# Shaping a nanobody against the Fulvivirga chaperone Tir

The target was the molecular chaperone Tir from Fulvivirga. Its binding site lay mainly on β-strands bearing both hydrophobic and charged side chains, with loops and part of a helix alongside.

Target sequence: MDLNAFMQTYAEEIGGEYSEYDSKTSIIIVPLADDRFQTVLGKLKYSPRFDQLSIEFISKVCLYEPKMNLKALLEENANLNHSRFVISDEYIHVEAASFVDSATEEILKEIIQEVANVADEYEYKLTGEDIH

Starting nanobody: EVQLVESGGGLVKPGGSLRLSCAASGFTDDIGWKAWFRQAPGKEREFVSKITSAGSTYYADSVKGRFTISRDNAKNSLYLQMNSLRAEDTAVYYCARLYLEGFTAKLIWGQGTLVTVSS

All structures and effects on binding were computed, not measured. Numbering runs sequentially along each chain rather than following an antibody scheme. Each variant was made from the parent, meaning the best design up to that point.

## CDR3 beside the target's strands

The first variant combined T104S and K106Y in CDR3. T104 only grazed target T39, I131 and H132, and K106 had no consistent partner. The pair came out behind in the prediction and was dropped. The variant could not be placed reliably, so contacts offered no explanation.

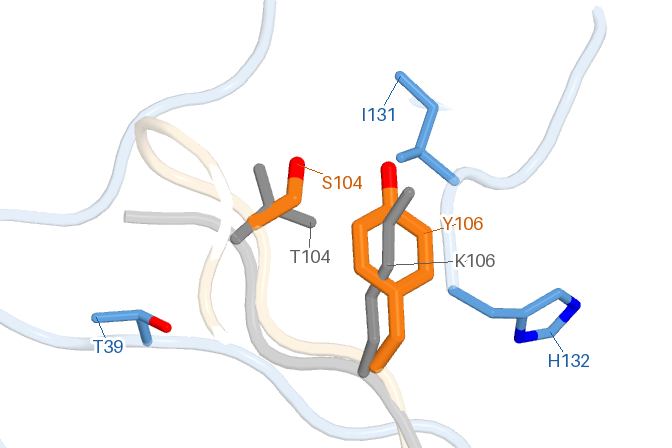
T104S and K106Y laid onto the parent's pose near target T39, I131 and H132, with old side chains gray, new ones orange and target residues blue. Here and below, any dashes link polar atoms that lie close in one sampled model; the discussion ignores those that don't recur across predictions.

T104D put a negative charge in place of that same lightly touching threonine. This variant was a better predicted binder and became the parent. D104 formed a salt bridge with target K60, and binder W33 settled against target G16, E17 and I29. The charge pair probably outweighed losses elsewhere, including hydrogen bonds to target G15 and E12.

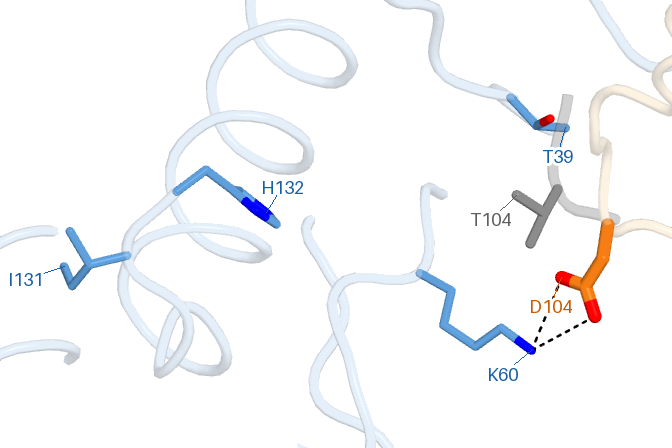
T104D with target T39, K60, I131 and H132.

G102D with D104T moved the aspartate along the loop, from the position paired with target K60 to one that skimmed target I27. The move was expected to reduce affinity and was not kept. The pose shifted, D102 found no lasting partner, and the salt bridge disappeared. Negative charge apparently helped only where it could reach the lysine.

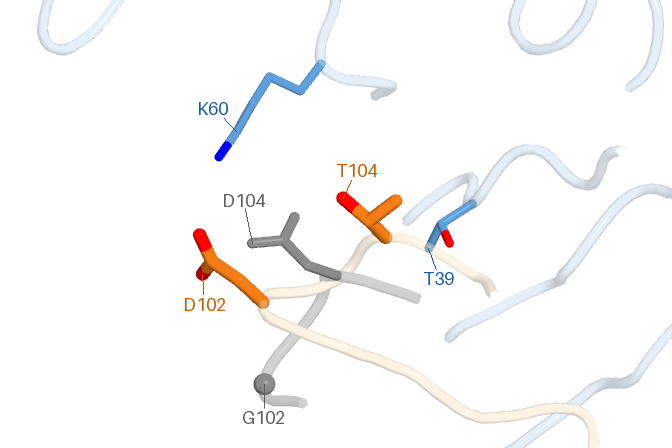
D104T and G102D with target T39 and K60.

Y58F removed the hydroxyl from a CDR2 tyrosine resting on target G15, while D104S replaced the partner of target K60. Together they made a far poorer predicted binder, and the parent stayed. No dependable pose emerged. Serine cannot form a salt bridge, a plausible cause, although the two changes were not separated.

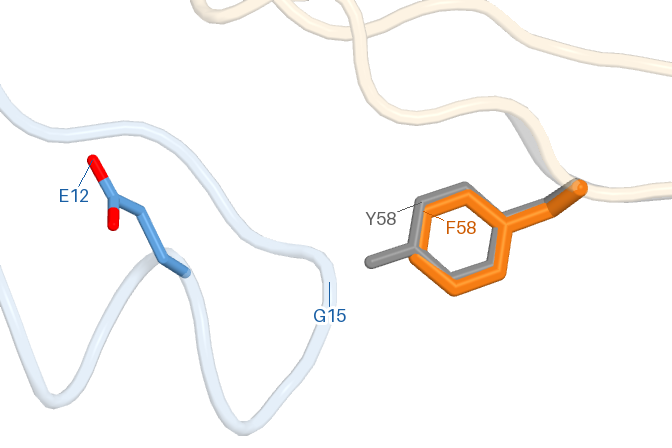
Y58F laid onto the parent's pose, with target E12 and G15.

D104P exchanged the salt-bridging aspartate for proline. It fell far behind in the prediction and was discarded, with no clear binding position. Proline lacks the charge and also restricts the backbone, so it may have distorted the loop too.

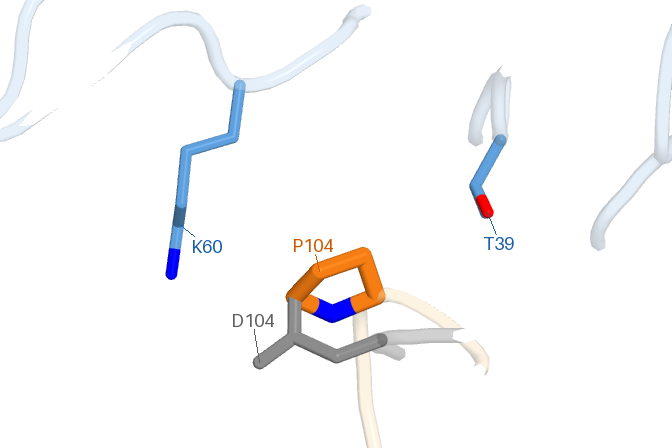
D104P with target T39 and K60.

## The hydrophobic center and CDR1

L98V shortened a CDR3 side chain lying against target E17, I29 and F37, and G102S replaced the glycine that skimmed target I27. The pair was expected to enhance affinity greatly and was carried forward. V98 still met target I29 and F37, while S102 remained marginal. Nearby, the backbone of binder G32 hydrogen-bonded to target E17, binder W33 reached target P31, and binder L100 regained target I29. The smaller valine may have let its neighbors seat more closely, though serine could also have steadied the loop.

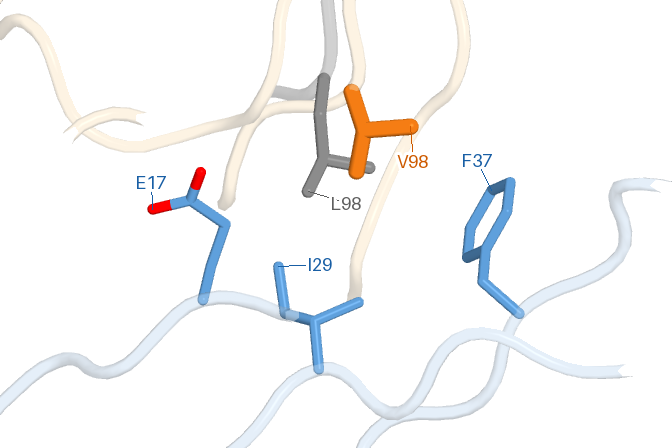
L98V with target E17, I29 and F37.

Next came I31M in CDR1 and L107R in CDR3. I31 had brushed target E17, Y18 and S19, and L107 had leaned on target F37. This variant came out ahead in the prediction and became the parent. M31 lay against target E17 and I29. R107 kept the contact with target F37 and added a hydrogen bond to the backbone of target D35, although binder G32 lost its hydrogen bond. Both new side chains are long and flexible, and the extra reach of either could explain the gain.

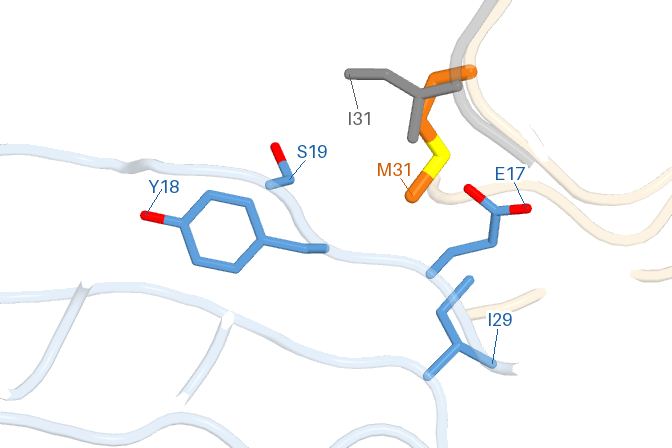
I31M with target E17, Y18, S19 and I29.

G32A and V98I each added a carbon, one at a glycine just touching target E17, the other at the valine seated on target I29 and F37. Predicted binding was much poorer, so neither was retained. A32 gained no real contact, I98 lost target I29, and binder T52 and A54 lost target G15 and E12, respectively. The added bulk may have disturbed a close fit.

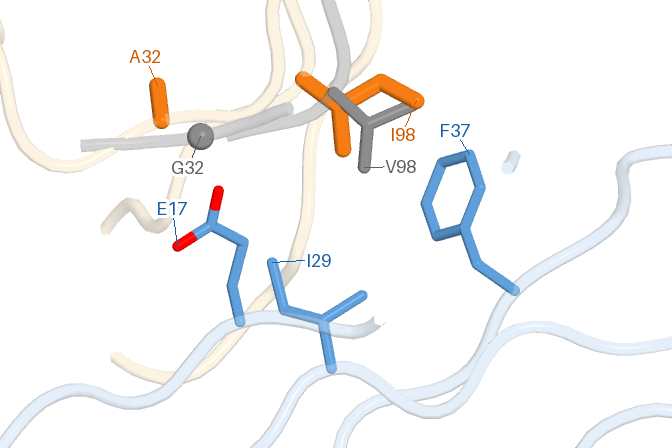
V98I and G32A with target E17, I29 and F37.

G32A was then made alone, at the same glancing contact with target E17. It too landed far behind in the prediction and was dropped. A32 still hardly met the target, but binder M31 moved from target E17 to S19, and the backbone hydrogen bond to target T39 passed from binder A105 to F103. Glycine probably allowed a backbone shape or close approach that alanine did not. Because G32A sufficed for a large loss, the effect of V98I remained unresolved.

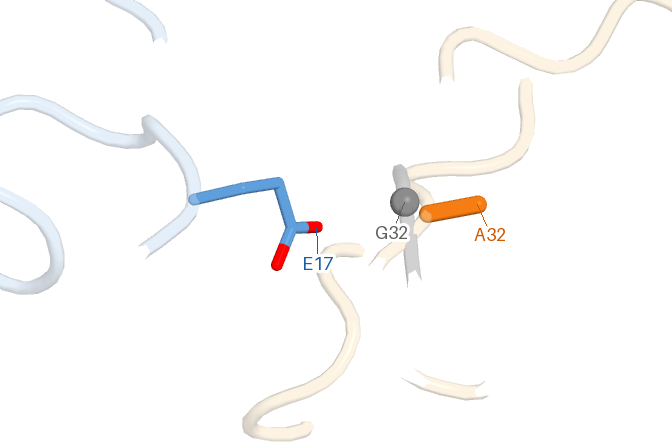
G32A with target E17.

M31I and V98L restored two starting residues, replacing the methionine on target E17 and I29 and the valine on target I29 and F37. This was expected to reduce affinity sharply, and the parent stood. I31 only brushed target Y18 and S19. L98 reached target E17 again, but binder W33 lost target P31 and binder L100 lost target I29. Those contacts had appeared in the variant that introduced valine, suggesting that leucine held its neighbors away, though losing methionine may also have mattered.

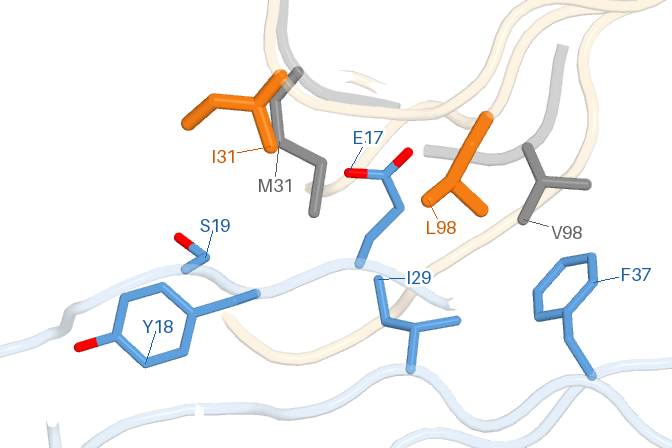
V98L and M31I with target E17, Y18, S19, I29 and F37.

## CDR2 and the edges of the site

G32R and S53Y placed large side chains near target E17, which binder G32 had grazed and binder S53 had hydrogen-bonded through both backbone and side chain. The result was a far poorer predicted binder and was set aside. Y53 kept only the backbone bond, R32 formed no salt bridge, and binder V98 lost target I29. Losing either the small hydrogen-bond donor or the glycine could have been responsible.

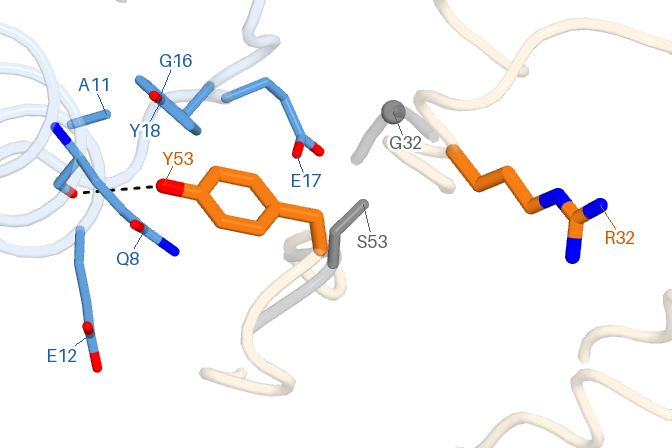
S53Y and G32R with target Q8, A11, E12, G16, E17 and Y18.

T52I made a CDR2 residue resting on target G15 more hydrophobic. It came out about level in the prediction, so the parent kept threonine. I52 made the same contact, suggesting that either β-branched side chain fitted and the hydroxyl mattered little.

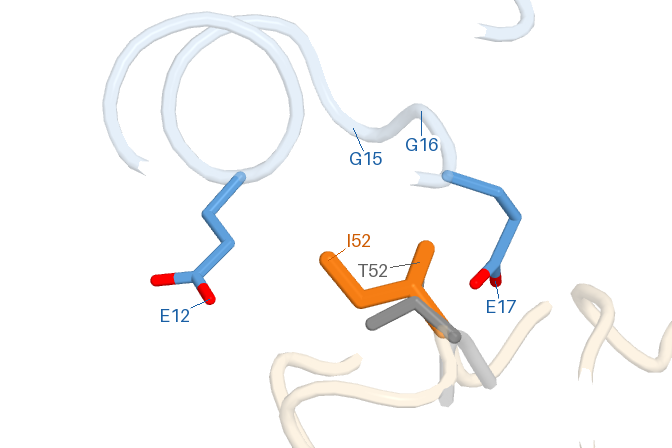
T52I with target E12, G15, G16 and E17.

Y58F was paired with R107L. Y58 had rested on target G15, while R107 had touched target F37 and bonded to the backbone of target D35. The prediction put this variant behind the parent, which was retained. Both new residues preserved the packing, but leucine could not supply arginine's hydrogen bond. That loss was a likely cause, although a cost from Y58F could not be excluded.

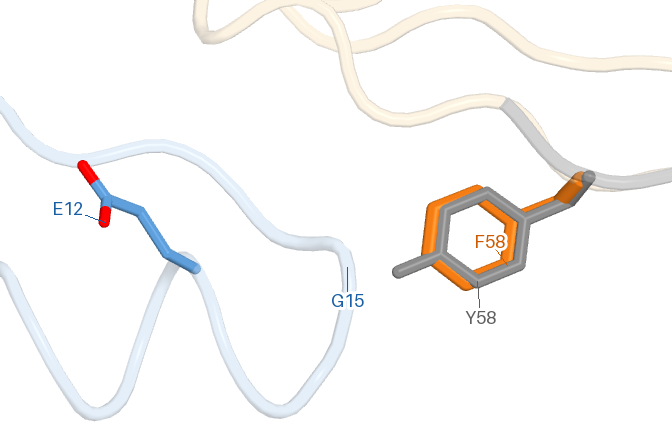
Y58F with target E12 and G15.

## The nonpolar face of CDR3

L100N introduced a polar group where leucine had covered target I27 and I29. Alongside it, A105L enlarged an alanine that sat on target I29 and F37 and made a backbone hydrogen bond to target T39. The variant trailed far behind in the prediction and was rejected. Its placement was uncertain, but burying an amide or crowding the backbone bond could each have been costly.

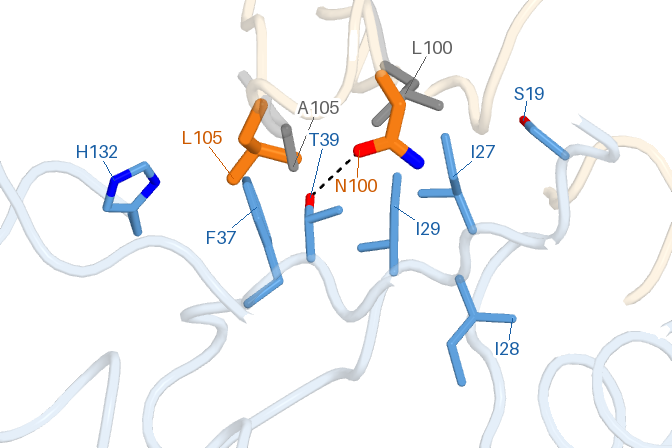
A105L and L100N with target S19, I27, I28, I29, F37, T39 and H132.

F103D replaced a ring nestled against target Y21, I27 and L41, and R107S shortened the arginine at target D35 and F37. A large drop in affinity was predicted, and neither change was kept. There was no trustworthy pose to inspect. Aspartate probably suited the hydrophobic patch poorly, and serine likely lacked arginine's reach.

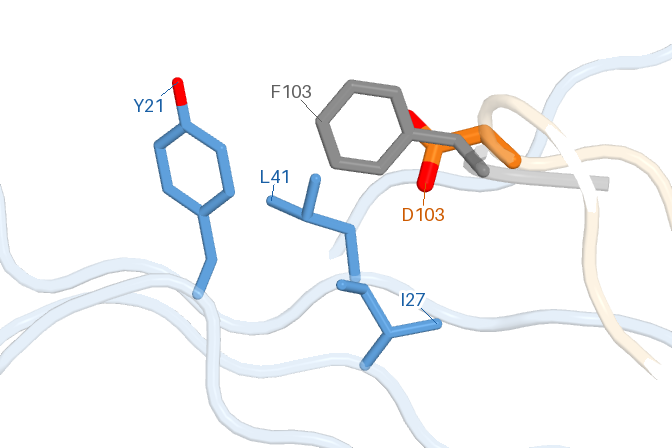
F103D laid onto the parent's pose, with target Y21, I27 and L41.

## The interface as a whole

The best design carried I31M, L98V, G102S, T104D and L107R. It was a far better predicted binder than the starting nanobody, and its interface was modelled with confidence.

Final nanobody: EVQLVESGGGLVKPGGSLRLSCAASGFTDDMGWKAWFRQAPGKEREFVSKITSAGSTYYADSVKGRFTISRDNAKNSLYLQMNSLRAEDTAVYYCARVYLESFDAKRIWGQGTLVTVSS

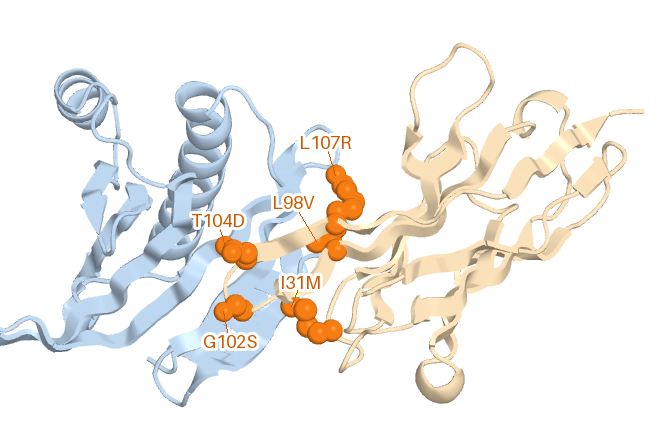
The final complex, with the target pale blue, the binder pale orange and side chains that differ from the start as orange spheres.

The predictions favored a closely fitted hydrophobic center. Binder M31, W33, V98, L100 and A105 surrounded target I29, with W33 and the compact V98 and A105 also covering target F37, while the aromatic binder F103 lay against target Y21, I27 and L41. Around this center they favored well-placed polar groups: an acid at binder position 104 for target K60, a small hydroxyl side chain at 53 for target E17, and a long hydrogen-bond donor at 107 for the backbone of target D35.

Single changes gave the clearest support for keeping binder D104 and G32, and showed that position 52 tolerated isoleucine. Paired changes argued, less directly, against extra bulk at binder positions 53, 98 and 105, and against polar or charged side chains at 100 and 103.